The target is a DUF4878 domain-containing protein from the Nitrospinae/Tectomicrobia group.

Target sequence: MAHLRSIRVGLAVGILGLWACGPGASTPEGIARRFMDRYYVAIDLRGARELCTGLALSKIDQQLELTRGVEINLDTRKPDVRYRLVDFKERGKLRKVFLFEGEVRVPKAGTYKKRCLITLREKGGAWKVSNFADQDTS

Starting antibody Fv, with the heavy chain (HC) and light chain (LC) each numbered sequentially: VH: QVQLQQSGPGLVKPSQTLSLTCTVAGGSISSIYLGWSWIRQPAGKGLEWIGRIDYRGSTDYNPSLKSRVTISVDTSKNQFSLRLSSVTAEDTAVYYCARVLVIEEIDIEILDVWGKGTTVTVSS VL: AIRMTQSPSSLSASVGDRVTITCQASQDISDELNWYQQKPGKAPKLLIYVADKLQTGVPSRFSGSGFGTDFTFTISSLQPEDIATYYCQQSDSDVWTFGQGTKLEIK

Computed backbone of the complex, before any changes:
């Protein structure tokens, strides 16, 4: 039995008009989507870092140390990543969990899928990404 | 097996700064899956969380103490420390250091290893 | 800050008894509730984390349950060495808080 409830966000454009826009930039979902955009789509570790706290921040700082001096923009095989929100779960008042499914296209190497779990916690009155994890599902 | 070794004076005069140190033995203080915390307990009373610090030096403090507390890490000595300024008799307690373990799969933090405690008395 | 209320504040029971302690959070904390044992003169020891998971080396007579605001800690058959004060603690918010404690004594 599936234990996650699926949530559709921002898909009712044209039918209801009320669903024409995505989530606001400072909402929990808006922050989760900006993290997906910066970390997975743009591979912008420093920009993703700005959205993070806790374990997520530590993971990114570790990655920044391991990739010091490496320039991704020179890699002709930069992946094309698209994603969609698959599920959403609240855990108490102060933690929200978003499940995305991503499709990763690597030029001349193939296409595969990922499940990306983005956890947010409210810290100091603001929502921050406190953890992220992904798993290949292809 | 990780052990937490506490040190620091047991007697502090009112208005001065309480300063305690916790040395991590049998493991490194530097891990993204670990953090470090201070907790106190007045005689015959319950536990009060003071704050925590992660391996990067990022801190969170109990709002009731935030204006007077500083927690810090010295990675070269494998130690973390507590400073509590402007102490009064109300700060008399046993002070514990503890390890924070991050359980990554569920993004949960637990206090899994504790020091033996340091009794601190604030008295003239 | 999330207020944690334990019941009872103290209790006495006989060896072999089933002991139940409750903890109520002032708001929904999902399963982010831990239980600690503090024997007289000793530091607290983690027994149960995430409401119902037993820490390594903890006897199986200890258990926990709950989700949301209401949590229960149980000792299925009380032993003499279980004399202690028991604390619940939430880790859901940035500001961690403990219950006031439950002092357990043997009759």
């Amino acid at each position: 039995m599936a234990h996650l409830r699926s949530i559709r966000v921002g898909l009712a454009v044209g039918i209801l008009g009320l669903w024409a826009c995505g989530p606001g930039a400072s909402t929990p979902e808006g922050i989760a989507r900006r993290f997906m955009d910066r970390y997975y789509v743009a591979i912008d570790l420093r920009g993703a870092r700005e959205l993070c706290t806790g374990l997520a921040l530590s993971k990114i700082d570790q990655q920044l140390e391991l990739t010091r001096g490496v320039e991704i923009n020179l890699d002709t095989r930069k992946p094309d990543v698209r994603y969609r929100l698959v599920d959403f779960k609240e855990r108490g008042k102060l933690r929200k969990v978003f499940l995305f499914e991503g499709e990763v296209r690597v030029p001349k190497a193939g296409t595969y899928k990922k499940r990306c779990l983005i956890t947010l916690r409210e810290k100091g009155g603001a929502w921050k990404v406190s953890n992220f994890a992904d798993q290949d599902t292809s | 097996q990780v052990q937490l070794q506490q040190s620091g004076p047991g007697l502090v005069k009112p208005s001065q700064t309480l300063s305690l140190t916790c040395t991590v033995a049998g493991g490194s203080i530097s891990s993204i899956y670990l953090g470090w915390s201070w907790i106190r307990q007045p005689a015959g009373k319950g536990l009060e969380w003071i704050g925590r610090i992660d391996y990067r030096g990022s801190t969170d403090y109990n709002p009731s103490l935030k204006s007077r507390v500083t927690i810090s890490v010295d990675t070269s000595k494998n130690q973390f420390s507590l400073r509590l300024s402007s102490v009064t008799a109300e700060d008399t307690a046993v002070y514990y250091c503890a390890r924070v373990l991050v359980i990554e799969e569920i993004d949960i933090e637990i206090l899994d290893v504790w020091g033996k405690g340091t009794t601190v008395t604030v008295s003239s | 800050a999330i207020r944690m209320t334990q019941s009872p504040s103290s209790l006495s029971a006989s060896v072999g008894d089933r002991v139940t302690i409750t903890c109520q959070a002032s708001q929904d904390i999902s399963d982010e509730l831990n239980w600690y044992q503090q024997k007289p003169g000793k530091a607290p020891k983690l027994l149960i984390y995430v409401a119902d998971k037993l820490q390594t080396g903890v006897p199986s007579r200890f258990s926990g349950s709950g989700f949301g605001t209401d949590f229960t800690f149980t000792i299925s058959s009380l032993q003499p060495e279980d004399i202690a004060t028991y604390y619940c603690q939430q880790s859901d918010s940035d500001v961690w808080t403990f219950g006031q404690g439950t002092k357990l004594e043997i009759k």

Every structure and binding outcome here is a computed prediction, with no measurement behind it.

## Candidate 1: LC Asp31Asn and LC Asp94Ser

In the starting sequence, the initial working design, LC Asp31 in CDR-L1 formed a salt bridge with target Arg91, and LC Asp94 in CDR-L3 rested against target Lys123. With both replaced, the predicted grip was far looser. The candidate could not be placed reliably on the target and was dropped. Losing two negative charges beside basic residues may have hurt, though neither replacement was tested alone.

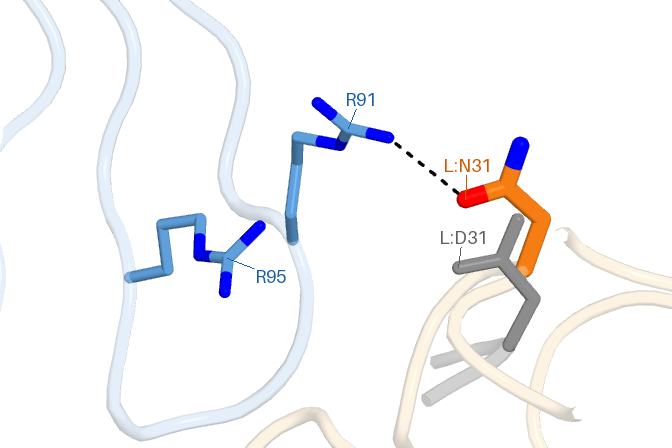
LC Asp31Asn with target Arg91 and Arg95, showing the old side chain in gray, the new in orange and the target's residues in blue. The close-ups each come from a single predicted structure, whose polar contacts are dashed; the text follows the consensus of the predictions, so the two can differ.

## Candidate 2: HC Ile32Tyr and HC Ile108Trp

HC Ile32 in CDR-H1 lay against the target's helical Leu55, Ser58 and Gln62, while HC Ile108 in CDR-H3 grazed target Arg95 and Arg121. Predicted binding favored the working design by a wide margin. No dependable binding geometry emerged, so crowding by either aromatic side chain was only a guess.

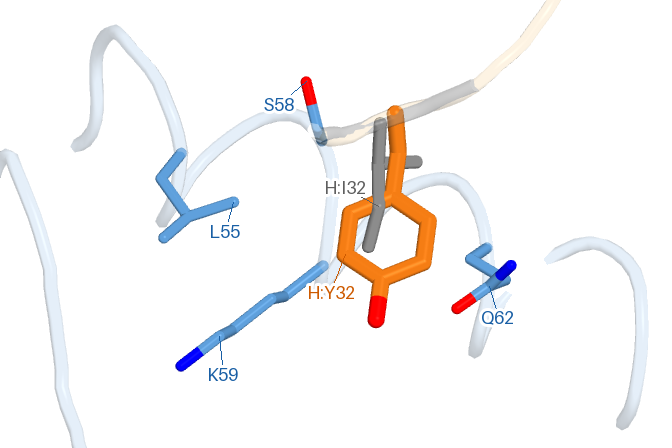
HC Ile32Tyr, overlaid on the earlier design's pose, with target Leu55, Ser58, Lys59 and Gln62.

## Candidate 3: HC Ile32Gln

This replacement put a polar amide in place of the isoleucine touching target Leu55, Ser58 and Gln62. Predicted affinity worsened, and the binding arrangement was uncertain. The helical surface probably suited a compact, nonpolar side chain, particularly beside Leu55.

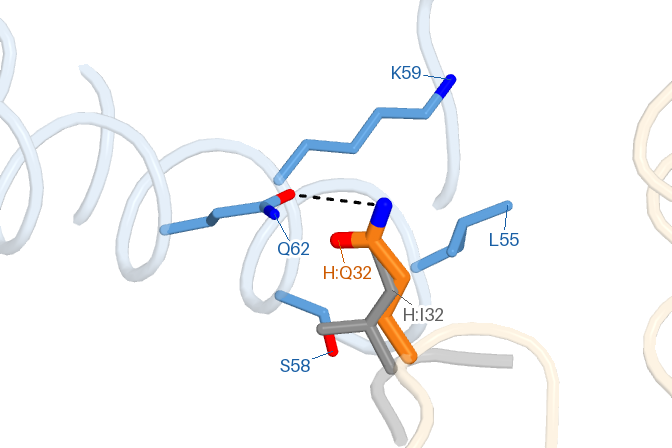
HC Ile32Gln with target Leu55, Ser58, Lys59 and Gln62.

## Candidate 4: LC Asp28Tyr

LC Asp28 in CDR-L1 sat against Gly92 in a target loop. With tyrosine there, computed affinity trailed that of the working design. The candidate had no trustworthy pose, leaving both added bulk and lost charge as possible causes.

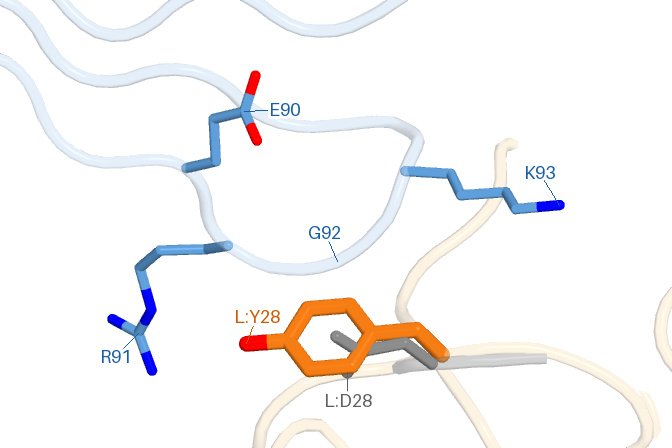
LC Asp28Tyr, overlaid on the earlier design's pose, with target Glu90, Arg91, Gly92 and Lys93.

## Candidate 5: LC Ser30Trp

LC Ser30, also in CDR-L1, nestled against target Arg91. The tryptophan candidate's predicted hold was weaker, and its placement was unresolved. Tryptophan can stack against arginine, but this spot may have lacked room for it.

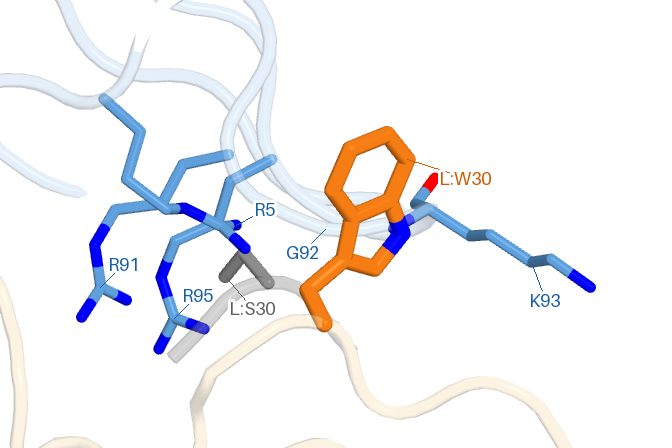
LC Ser30Trp with target Arg5, Arg91, Gly92, Lys93 and Arg95.

## Candidate 6: HC Asp107Gly

HC Asp107 in CDR-H3 made backbone hydrogen bonds to target Arg95 and Arg121. It also formed a salt bridge with Arg121, hydrogen-bonded to Ser130 and touched Asn131. Against the working design, predicted binding came out roughly tied.

Glycine only brushed target Arg95 and Asn131, but LC Asp94 picked up a salt bridge to target Arg121, perhaps compensating. A well-connected residue can be less essential than it looks. With no clear gain, the working design kept its aspartate.

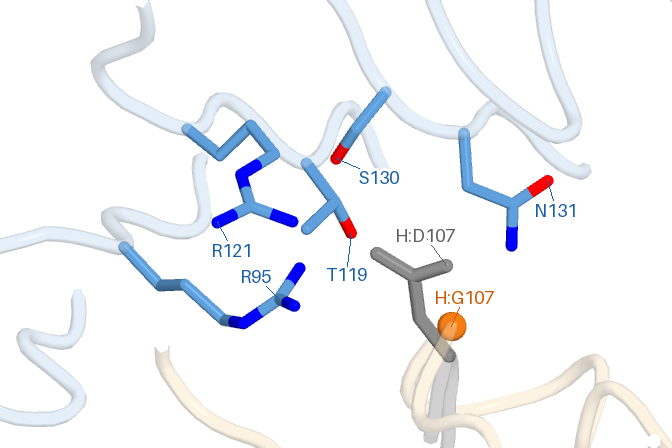
HC Asp107Gly with target Arg95, Thr119, Arg121, Ser130 and Asn131.

## Candidate 7: LC Asp28Thr

Here a small, neutral residue replaced the aspartate beside target Gly92. Modelled affinity fell, with no reliable pose. Since threonine and tyrosine both lost ground, size alone seemed an unlikely cause. Negative charge near target Arg91 and Lys93 may have mattered, although the one contact with glycine did not explain the result.

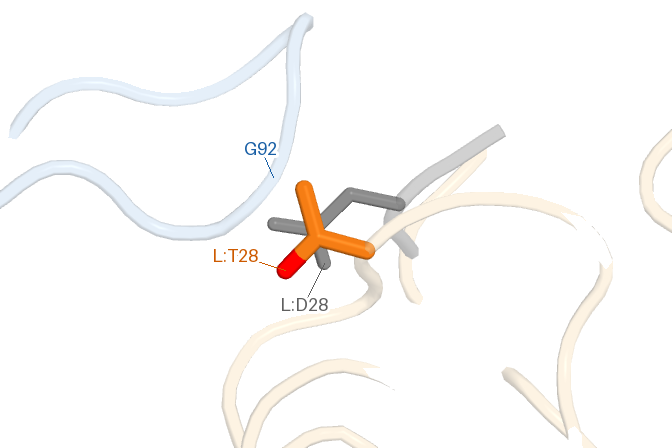
LC Asp28Thr with target Gly92.

## Candidate 8: HC Ile32Glu and LC Asp94Ser

These replacements changed the isoleucine lying on target Leu55, Ser58 and Gln62 and the aspartate touching target Lys123. Expected affinity fell far short of the working design's, and the complex could not be modelled with confidence. A charge may have suited the isoleucine's site poorly, but the LC replacement could also have been responsible.

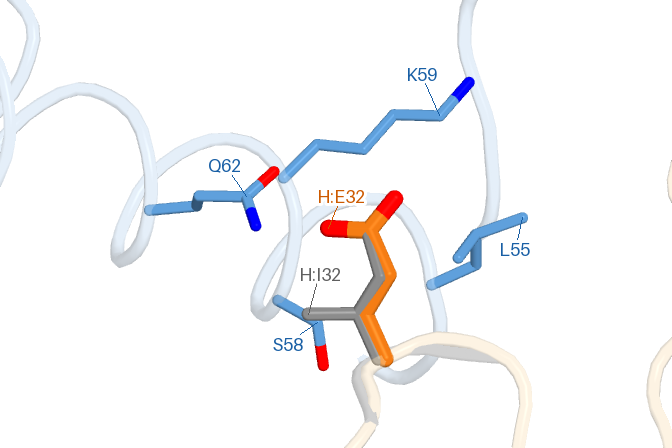
HC Ile32Glu, overlaid on the earlier design's pose, with target Leu55, Ser58, Lys59 and Gln62.

## Candidate 9: LC Glu32Gln

LC Glu32 in CDR-L1 formed salt bridges with Arg95 and Arg121 on the target's strands. The glutamine candidate's predicted grip was tighter, and it became the working design.

Glutamine made only glancing contact with target Arg91 and Arg95, but CDR-H3 took over both bridges: HC Asp107 paired with Arg95 and HC Glu109 with Arg121. HC Ile106 also moved its backbone hydrogen bond from Arg95 to Arg91. Removing one acid may have eased competition among several for the same arginines.

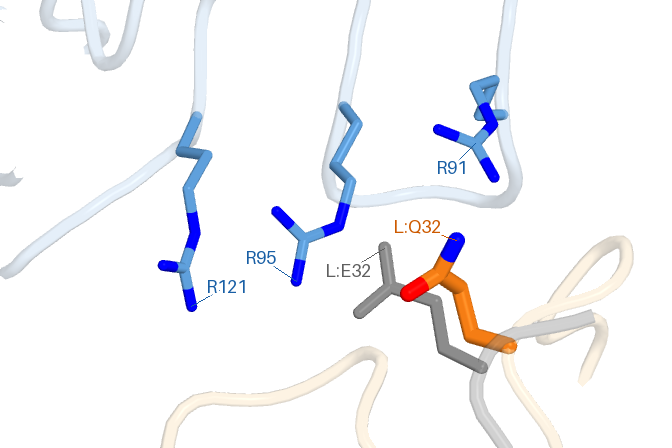
LC Glu32Gln with target Arg91, Arg95 and Arg121.

## Candidate 10: HC Tyr55Asp and HC Glu105Pro

HC Tyr55 in CDR-H2 by now only skimmed target Ser58, and HC Glu105 in CDR-H3 had no lasting target contact. The comparison of predicted binding went strongly to the candidate, and both replacements were carried forward.

HC Asp55 hydrogen-bonded to target Ser58. HC Pro105 pressed against target Leu117 and made a backbone hydrogen bond to Asn131, which also gained a hydrogen bond from HC Glu104. Some backbone bonds to target Arg91 and Arg95 disappeared. Proline may have stiffened the loop while covering a nonpolar patch, but the credit could not be divided between the replacements.

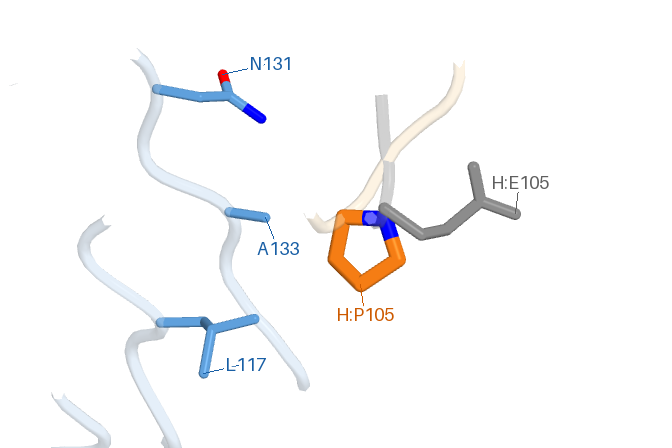
HC Glu105Pro with target Leu117, Asn131 and Ala133.

## Candidate 11: HC Ile108Gln and LC Asp92Trp

HC Ile108 lightly touched target Arg91, while LC Asp92 in CDR-L3 held target Arg95 through a salt bridge and a backbone hydrogen bond. Predicted affinity declined, so neither replacement was kept.

HC Gln108 found no steady partner. LC Trp92 lay against target Lys89 and Arg91, with backbone hydrogen bonds to Arg91 and Arg95. The antibody shifted, gaining bonds to target Arg121 and Lys123 but losing HC contacts with helical Leu55, Ser58 and Lys59. That trade may have been costly, whichever replacement drove it.

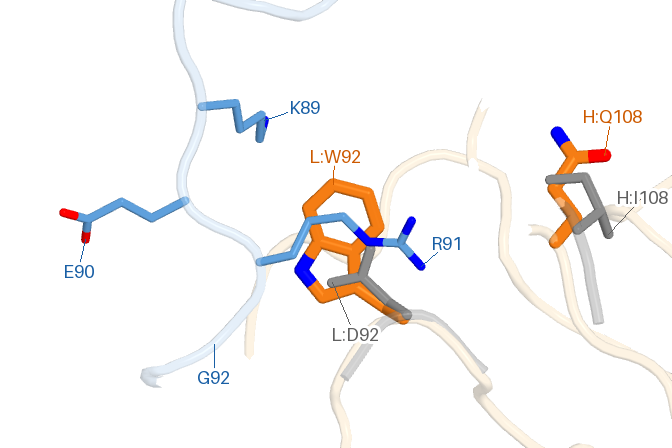
LC Asp92Trp and HC Ile108Gln, with the old binder overlaid on the new pose, beside target Lys89, Glu90, Arg91 and Gly92.

## Candidate 12: LC Asp92Tyr

The aspartate bridging to target Arg95 was now replaced alone. Computed affinity exceeded that of the working design, and this candidate took its place.

LC Tyr92 lay along target Arg91, Gly92, Leu94 and Arg95. It hydrogen-bonded to the backbone of Arg91, Lys93 and Leu94 and kept the backbone bond to Arg95. LC Gln32 also gained hydrogen bonds to both arginines. A ring tipped with a hydroxyl seemed well matched to this loop, covering its surface while bonding to its exposed backbone.

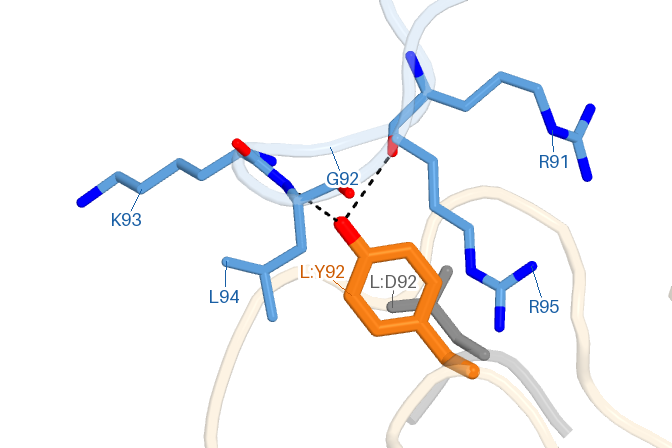
LC Asp92Tyr with target Arg91, Gly92, Lys93, Leu94 and Arg95.

## Candidate 13: LC Asp28Glu and LC Tyr92Arg

LC Asp28 was in marginal contact with target Gly92, and LC Tyr92 spanned the target from Arg91 to Arg95. With both replaced, the predicted grip was much looser, and the working design stood.

LC Glu28 made no persistent contact, and LC Arg92 touched only target Leu94. Salt bridges from HC Asp60 to target Lys123 and HC Glu109 to target Arg121 also vanished. Exchanging tyrosine's network for a positive charge beside a basic loop was the likelier cause, though it was not isolated.

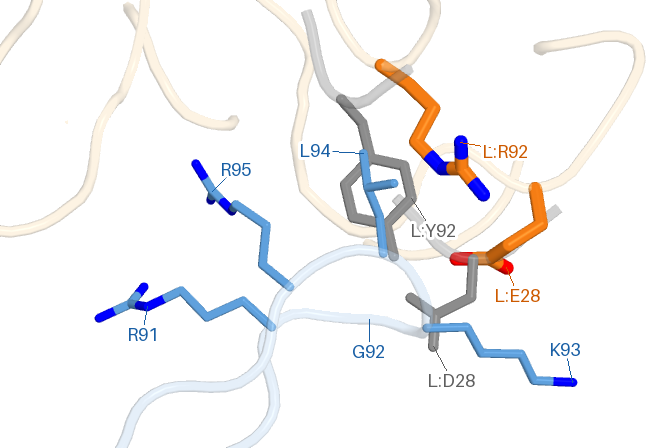
LC Tyr92Arg and LC Asp28Glu with target Arg91, Gly92, Lys93, Leu94 and Arg95.

## Candidate 14: LC Ser91Met

LC Ser91 in CDR-L3 made faint contact with target Arg95. With methionine, predicted affinity worsened, and serine was retained. LC Met91 gained a backbone hydrogen bond to target Arg95, but LC Gln32 lost both its arginine hydrogen bonds and LC Tyr92 lost its bond to the Arg91 backbone. The longer side chain probably disturbed its neighbors.

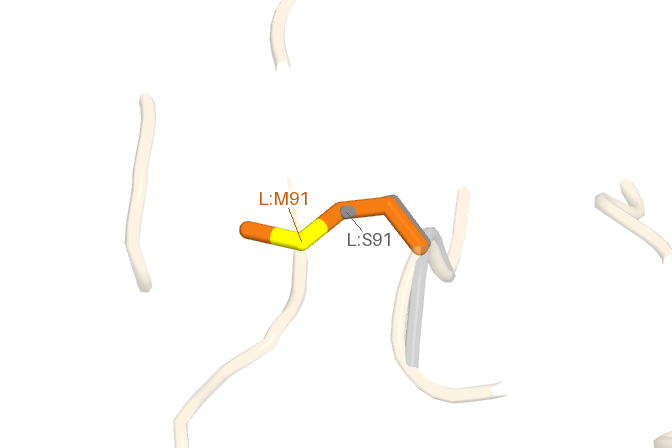
Close-up of LC Ser91Met, with no target residue near enough to be drawn.

## What this target wants

Candidate 12 was the best overall, combining LC Glu32Gln, HC Tyr55Asp, HC Glu105Pro and LC Asp92Tyr. It was predicted to bind far better than the start, with a confidently modelled interface.

Final sequence: VH: QVQLQQSGPGLVKPSQTLSLTCTVAGGSISSIYLGWSWIRQPAGKGLEWIGRIDDRGSTDYNPSLKSRVTISVDTSKNQFSLRLSSVTAEDTAVYYCARVLVIEPIDIEILDVWGKGTTVTVSS VL: AIRMTQSPSSLSASVGDRVTITCQASQDISDQLNWYQQKPGKAPKLLIYVADKLQTGVPSRFSGSGFGTDFTFTISSLQPEDIATYYCQQSYSDVWTFGQGTKLEIK

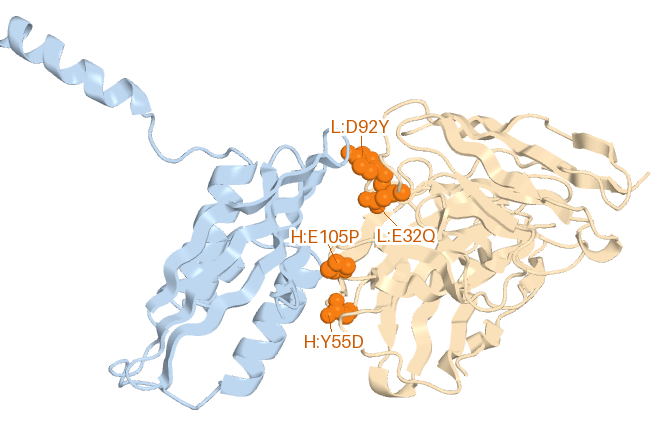
The whole final complex, with the target pale blue, the binder pale orange and side chains that differ from the start as orange spheres.

On the target's helical surface, the predictions favored compact, nonpolar HC Ile32 against Leu55. Polar partners surrounded it: HC Asp55 with target Ser58, HC Arg56 with Asp61, and HC Glu104 with Lys59. On the strands, HC Pro105 and Ile106 covered target Leu117, Val97 and Thr119 and made backbone bonds to Asn131. The case for HC Asp55 and Pro105 rested on their joint result.

The target's basic residues were met by acids: LC Asp31 at Arg91, HC Asp107 at Arg95, HC Glu109 and LC Asp94 at Arg121, and HC Asp60 and LC Asp94 at Lys123. Yet more negative charge was not always better. HC Asp107 appeared replaceable when tested, and the predictions preferred neutral, hydrogen-bonding Gln at LC 32 and Tyr at LC 92.

The predictions argued against a polar residue at HC 32, bulk at LC 30 or LC 91, and neutral replacements for LC Asp28. Less certainly, they discouraged positive charge at LC 92 and removing LC Asp31 and Asp94 together.